The target is transcription elongation factor GreA from Clostridia, possibly a single domain of it: MNNTLTEENVKKLREELDYRMTVKRAEIAKEKLVAAAHGDRSENAEYKEACANYRENDNRIQYLLTMISTATIIDDKDLDKSMLGINGKARIKFIEDDDEITVTLVTTMDLDPENMLISIESDLGKALSGKKAGDIVEVNAPGENYTVEILEIL

The starting design is a 65-residue minibinder: SRIMRILIRDFLNIYLNNGFDPEDFKKKGKKFLKFLKDYLDNDDGDDDEELKELIEKFLKILERA

In silico complex, binder last:
């Protein structure tokens, strides 16, 4: 199981962790006090929601601690420019379909299929990682195998 | 097209197999759902039952988040 993050990814997670442990926790505790001070049916539902928000915040804190503590840090500073790696962009051809797209390899935290940012941890991303222009790779994915040629690293 | 199905499957497998950030999933999942609907409405080759099952699993998880 890979938990691969960039240094920038970790920095963002630590910033959220700090916010949630300090500012947000205090805000939600105040919401619980305000909801408890109301004395009607609206107050009961409001209080239950505030308690749920407090638990959700604590669950998120635990998630962030786990992500940071188990991360494998990937660095693009020593990356060979001729090889496709993290934050690398490539034009690829699906050989069986004779059709091509341009993709960017990112960490799972940064994935965005609408903009062709695919995860370096996905079946396609793993197959492309470390490859060079001209390479032909077979991608073995659950339910479907296919072949991709790297036409150009951009 | 088949390429779009491959890409959708690649993305869904990440979310279904532990690439999942719950807070990010609520926001990105809703945007991805619109992309999926647009794809399904415009694609005349809709015979991939396994992909449909993956999409349904994704939608159930999104509703619960």
């Amino acid at each position: 199981m890979n938990n691969t993050l960039t240094e920038e990814n970790v920095k963002k997670l630590r910033e959220e962790l700090d916010y949630r442990m300090t500012v947000k926790r205090a805000e939600i505790a105040k919401e619980k006090l305000v909801a408890a001070a109301h004395g009607d049916r609206s107050e009961n539902a409001e209080y239950k929601e505030a308690c749920a928000n407090y638990r959700e915040n604590d669950n998120r804190i635990q998630y962030l601690l786990t992500m940071i503590s188990t991360a494998t840090i990937i660095d693009d500073k020593d990356l060979d420019k001729s090889m496709l790696g993290i934050n690398g962009k490539a034009r690829i051809k699906f050989i069986e379909d004779d059709d091509e797209i341009t993709v960017t390899l990112v960490t799972t935290m940064d994935l965005d299929p609408e903009n062709m940012l695919i995860s370096i941890e996905s079946d396609l991303g793993k197959a492309l990682s470390g490859k060079k222009a001209g390479d032909i790779v077979e991608v073995n994915a659950p339910g479907e195998n296919y072949t991709v040629e790297i036409l150009e690293i951009l | 097209s088949r390429i779009m199905r491959i890409l959708i499957r690649d993305f869904l497998n990440i979310y279904l197999n532990n690439g999942f950030d719950p807070e990010d999933f609520k926001k990105k999942g809703k945007k991805f759902l619109k992309f999926l609907k647009d794809y399904l409405d415009n694609d005349d080759g809709d015979d991939d039952e396994e992909l449909k099952e993956l999409i349904e699993k994704f939608l159930k998880i999104l509703e619960r988040a």

The binder's first helix lies across a mixed surface, where the target's nonpolar Phe94, Ile101, Leu111, Pro113, Met116 and Tyr146 are accompanied by acidic Asp97 and Glu144. The following loop and second helix reach the target's Arg20, Arg60 and Tyr63, as well as its loop around Pro113.

All structures and binding outcomes here are computer predictions, not measurements. Each candidate makes one mutation in the parent, the best binder so far, which stays in place unless a candidate improves on it.

## Candidate 1: Phe11Met

Q: Phe11, in the binder's first helix, rests against the target's Leu111 and Pro113. What does Phe11Met do?

A: Predicted affinity is essentially unchanged. Methionine keeps Pro113 but loses Leu111, while the binder's Ile14 gains the target's Thr108. A flexible nonpolar chain seems an adequate substitute for the ring.

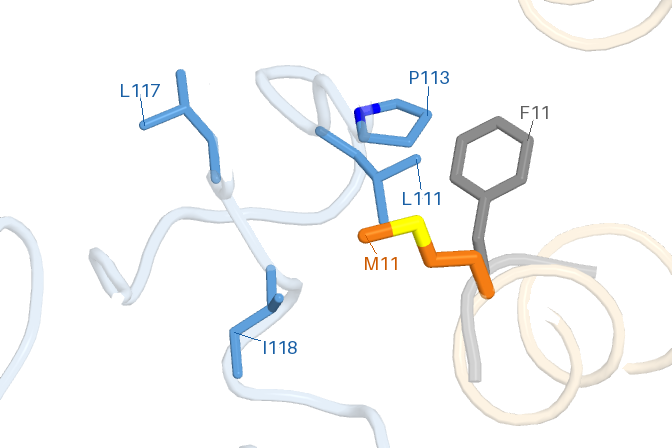
Phe11Met beside the target's Leu111 and Pro113, with the old side chain gray, the new one orange and target residues blue. Dashes in these pictures mark polar contacts in a single prediction; the text counts only contacts that most of the models share.

## Candidate 2: Glu50Gln

Q: Glu50, in the third helix, only grazes the target's Gly143. Does removing its charge with Glu50Gln matter?

A: The candidate is predicted to bind about as tightly as the parent. Glutamine makes the same glancing contact, suggesting that this charge contributes little.

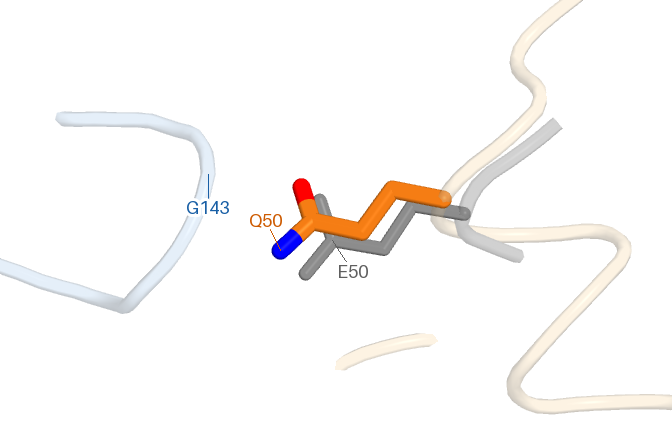
Glu50Gln near the target's Gly143.

## Candidate 3: Arg9Lys

Q: Arg9, in the first helix, forms a salt bridge with the target's Glu144. How does Arg9Lys compare?

A: Predicted affinity holds steady. Lysine preserves the bridge, so either positive side chain appears to serve.

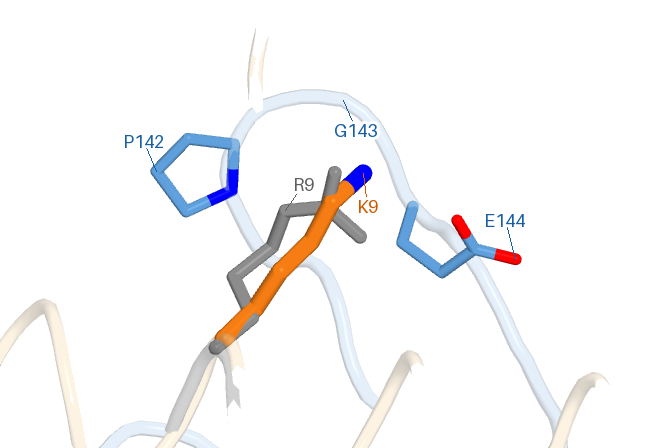
Arg9Lys with the target's Pro142, Gly143 and Glu144.

## Candidate 4: Ile14Val

Q: Ile14, in the first helix, touches the target's Leu111, Ser119, Glu121 and Ser122. What follows from shortening it with Ile14Val?

A: Predicted binding stays much the same. Valine gives up Leu111 but retains the rest, so that extra reach is probably dispensable.

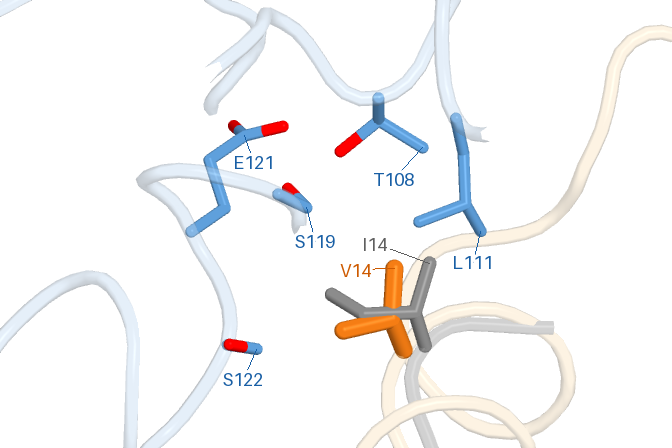
Ile14Val among the target's Leu111, Ser119, Glu121 and Ser122.

## Candidate 5: Ile14Pro

Q: What happens when Ile14Pro brings proline to that same patch, from the target's Leu111 to Ser122?

A: There is no appreciable change in predicted affinity. Proline touches only the target's Thr108, and the binder's Asp10 loses its hydrogen bond to the target's Leu124 backbone. Proline usually disrupts helices, and the contacts do not explain this tolerance.

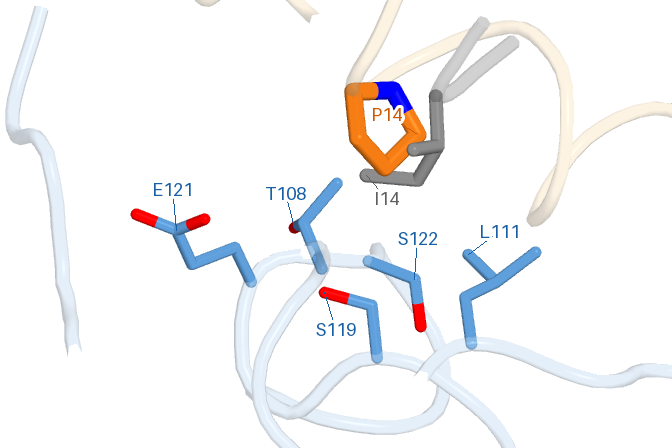
Ile14Pro with the target's Thr108, Leu111, Glu121 and Ser122.

## Candidate 6: Asn17Ile

Q: Asn17, late in the first helix, has no lasting contact with the target. What is the effect of Asn17Ile?

A: Predicted affinity increases, and this candidate becomes the parent. Isoleucine makes no lasting contact either. Elsewhere, the binder's Phe20 gains the target's Thr108, and its Glu23 stops resting against the target's Arg60. Isoleucine suits a helix better than asparagine and may steady the binder, but the contacts offer no clear explanation.

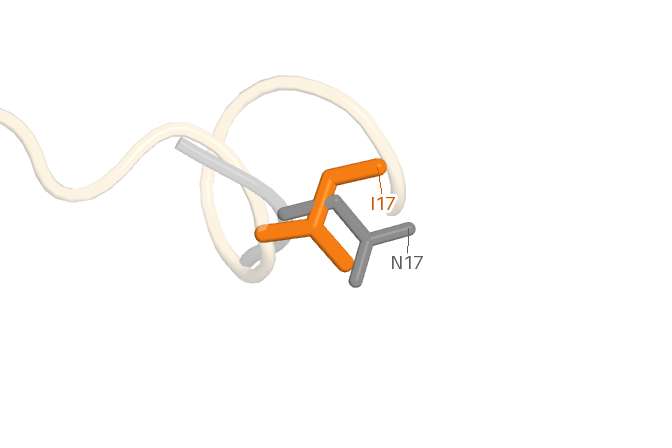
Asn17Ile, with no target residue close enough to be drawn.

## Candidate 7: Ile6Val

Q: Ile6, in the first helix, sits against the target's aromatic Phe94 and Tyr146. How does the smaller side chain of Ile6Val fare?

A: This candidate is predicted to bind more tightly, so Val6 is carried forward alongside Ile17. Valine keeps Tyr146 and releases Phe94. The binder's Arg2 now reaches both rings, and its Arg5 settles against the target's Glu144. Less bulk may let the start of the helix fit more closely.

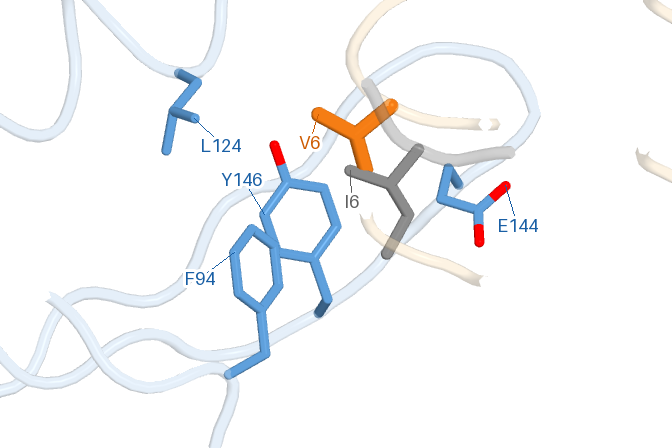
Ile6Val with the target's Phe94, Leu124, Glu144 and Tyr146.

## Candidate 8: Ile14Asp

Q: In the current parent, Ile14 touches the target's Thr108, Glu121 and Ser122. What does a negative charge, Ile14Asp, do here?

A: Predicted affinity is on a par with the parent's. Aspartate retains only Thr108, while other binder contacts around the target's Thr108 and Leu111 rearrange. With valine and proline also tolerated, this position seems undemanding.

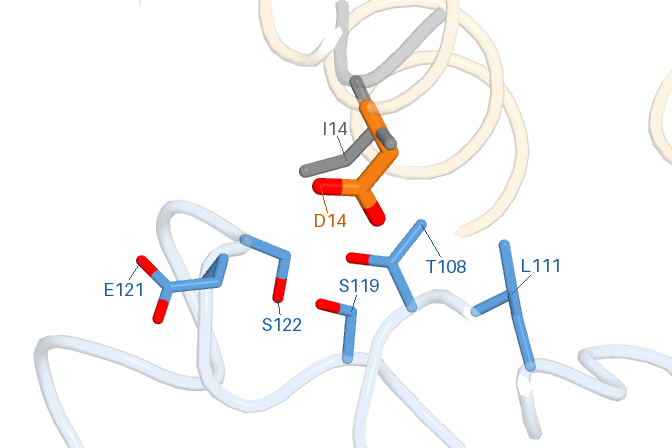
Ile14Asp with the target's Thr108, Glu121 and Ser122.

## Candidate 9: Phe20Met

Q: Phe20, in the loop after the first helix, now lacks a stable target contact. What comes of Phe20Met?

A: The mutation is predicted to boost binding and joins Val6 and Ile17 in the new parent. Methionine just brushes the target's Thr108 and Leu111. The binder's Asp24 gains a salt bridge with the target's Arg60, and its Lys28 trades a hydrogen bond to the target's Thr108 backbone for one to Leu111. Although the binder's Ile14 and Tyr15 lose some packing, the flexible side chain may help the second helix settle.

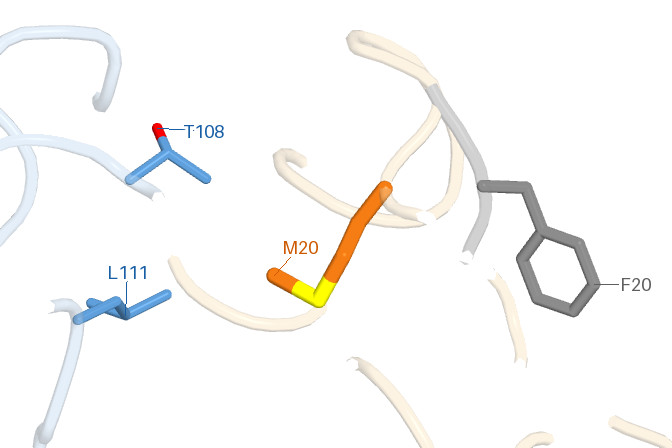
Phe20Met near the target's Thr108 and Leu111.

## Candidate 10: Glu23Gln

Q: Glu23, in the second helix, forms a salt bridge with the target's Arg20 but also lies near its like-charged Glu16. How does Glu23Gln compare?

A: Predicted affinity hardly moves. Glutamine hydrogen-bonds to Arg20 and lies against the target's Arg60. These contacts, with relief from repulsion, may offset the lost bridge.

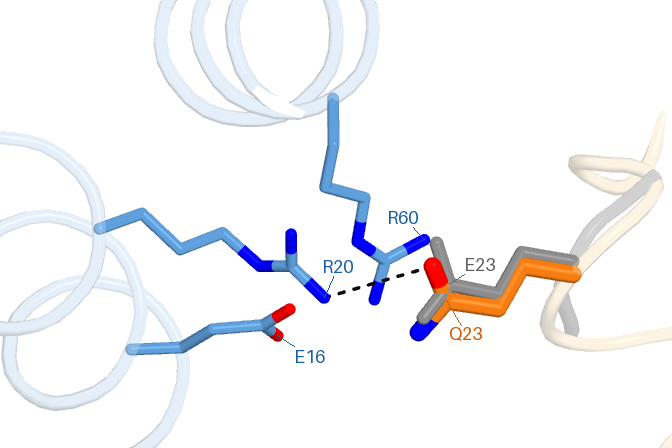
Glu23Gln with the target's Glu16, Arg20 and Arg60.

## Candidate 11: Glu23Phe

Q: What if Glu23Phe places an aromatic ring where glutamate sits between the target's Arg20 and Glu16?

A: Predicted affinity is far lower, and the mutation is dropped. Phenylalanine leans on the target's Arg60 with no bond to Arg20. Contacts also shift at a distance: the binder's Arg2 loses the target's Phe94 and Tyr146. Since neutral glutamine is tolerated, lost charge is an unlikely explanation. A bulky nonpolar ring probably fits this charged patch poorly and displaces the binder.

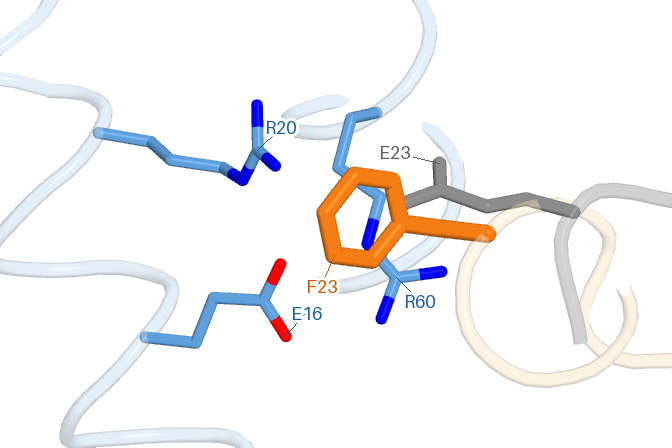
Glu23Phe with the target's Glu16, Arg20 and Arg60.

## Candidate 12: Arg2Leu

Q: Arg2, at the start of the first helix, lies against the target's Phe94 and Tyr146, forms salt bridges with Asp97 and Glu144, and hydrogen-bonds to the Asn145 backbone. What does Arg2Leu do?

A: The candidate is predicted to bind about as well as the parent. Leucine loses the polar bonds and Tyr146 but still touches Phe94, Asp97 and Glu144, while the binder's Val6 gains Phe94. Nonpolar packing may compensate for the missing charge.

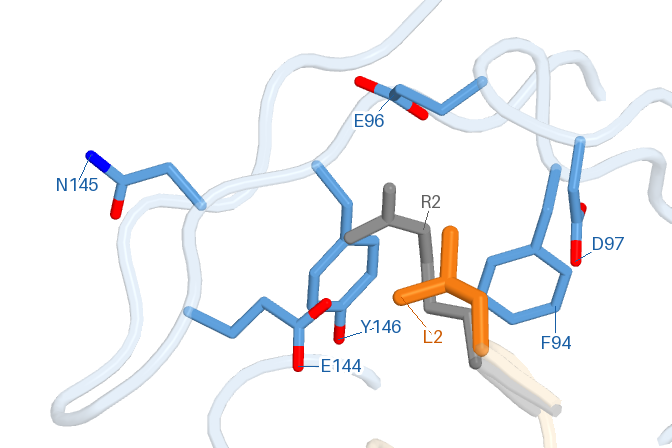
Arg2Leu with the target's Phe94, Asp97, Glu144 and Tyr146.

## Candidate 13: Arg5Asn

Q: Arg5, in the first helix, rests against the target's Glu144 in a salt bridge. What is the result of Arg5Asn?

A: Predicted affinity stays level, although asparagine makes no persistent target contact. The binder's Arg2 and Arg9 still pair with Glu144, which may make this bridge redundant.

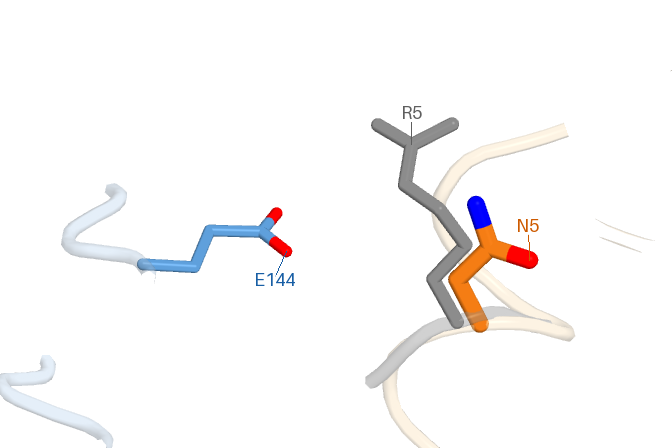
Arg5Asn near the target's Glu144.

## Candidate 14: Glu23Asn

Q: Glu23 pairs with the target's Arg20, close to its Glu16. How does the shorter, neutral side chain of Glu23Asn fare?

A: The prediction shows little difference in binding. Asparagine leaves Arg20 and merely skims the target's Glu56, so a bond to Arg20 appears optional.

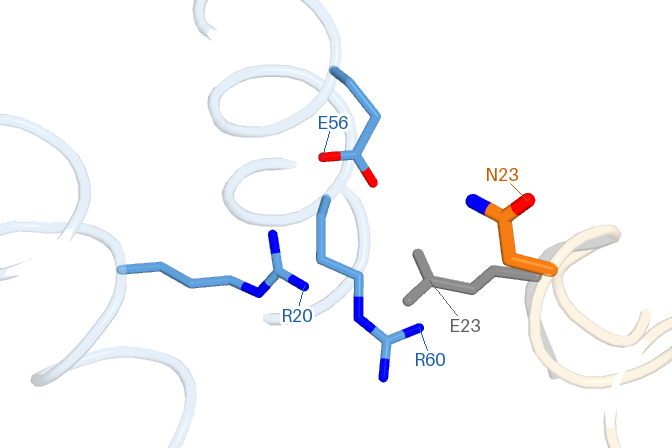
Glu23Asn with the target's Arg20, Glu56 and Arg60.

## Candidate 15: Arg2Phe

Q: Arg2 spans the target's Phe94 and Tyr146 and its acidic Asp97 and Glu144. What happens with Arg2Phe?

A: Predicted affinity is comparable to the parent's. Phenylalanine touches all of these residues without any polar bonds, and the binder's Arg5 loses its bridge to Glu144. As with leucine, covering this partly aromatic surface seems sufficient.

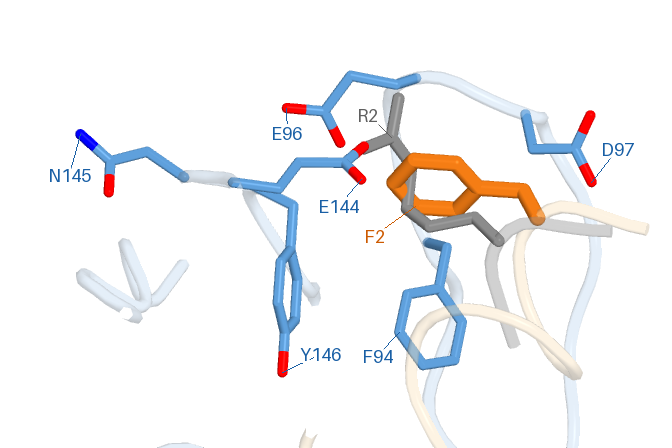
Arg2Phe with the target's Phe94, Asp97, Glu144 and Tyr146.

## Candidate 16: Glu23Lys

Q: Glu23Lys reverses the charge that faces the target's Arg20 and Glu16. What is the outcome?

A: Predicted binding is about the same. Lysine finds another partner, forming a salt bridge with the target's Glu56. This patch offers both charges, which may explain why it accepts such different polar residues.

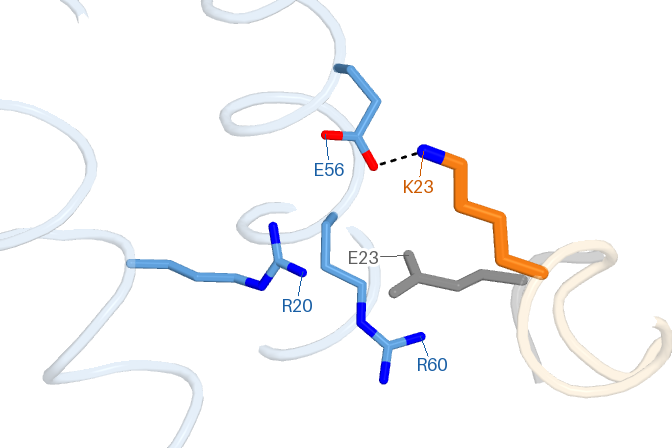
Glu23Lys with the target's Arg20, Glu56 and Arg60.

## What this target wants

The best design is candidate 9, which combines Ile6Val, Asn17Ile and Phe20Met and is predicted to bind much more tightly than the starting design: SRIMRVLIRDFLNIYLINGMDPEDFKKKGKKFLKFLKDYLDNDDGDDDEELKELIEKFLKILERA

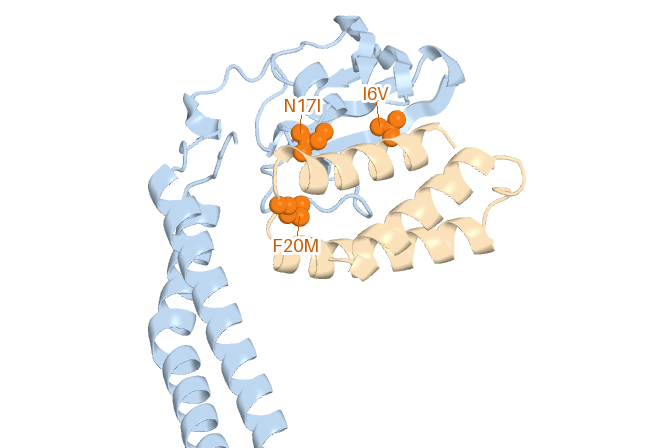
The whole final complex, with the target pale blue, the binder pale orange and the side chains that differ from the start as orange spheres.

The predictions favor a first helix that lays nonpolar side chains along the target. The binder's Ile3 meets the target's Phe94 and Ile101, Val6 meets Leu124 and Tyr146, Leu7 meets Met116, and Phe11 meets Leu111 and Pro113. Valine is preferred to isoleucine at position 6, and methionine also serves at 11. Position 2 accepts arginine, leucine or phenylalanine over the target's Phe94. Positive residues complement the target's Glu144, though lysine works at 9 and the bridge from 5 is dispensable.

Polar anchors complete the modelled interface. The binder's Asp10 hydrogen-bonds to the target's Ser122 and Leu124 backbone, Asp21 and Asp24 pair with Arg60, and Lys28 bonds to the backbone of Met109 and Leu111. Beside them, the binder's Phe32 and Phe35 cover the target's Pro113 and Glu114 region. These residues, like Ile3 and Leu7, are never mutated, so their importance is inferred from contacts alone.

The predictions also favor isoleucine at 17 and methionine at 20, despite little direct contact, while position 14 is permissive. At 23 they favor a polar side chain, whether negative, neutral or positive, and the choice to avoid is a bulky nonpolar ring such as phenylalanine.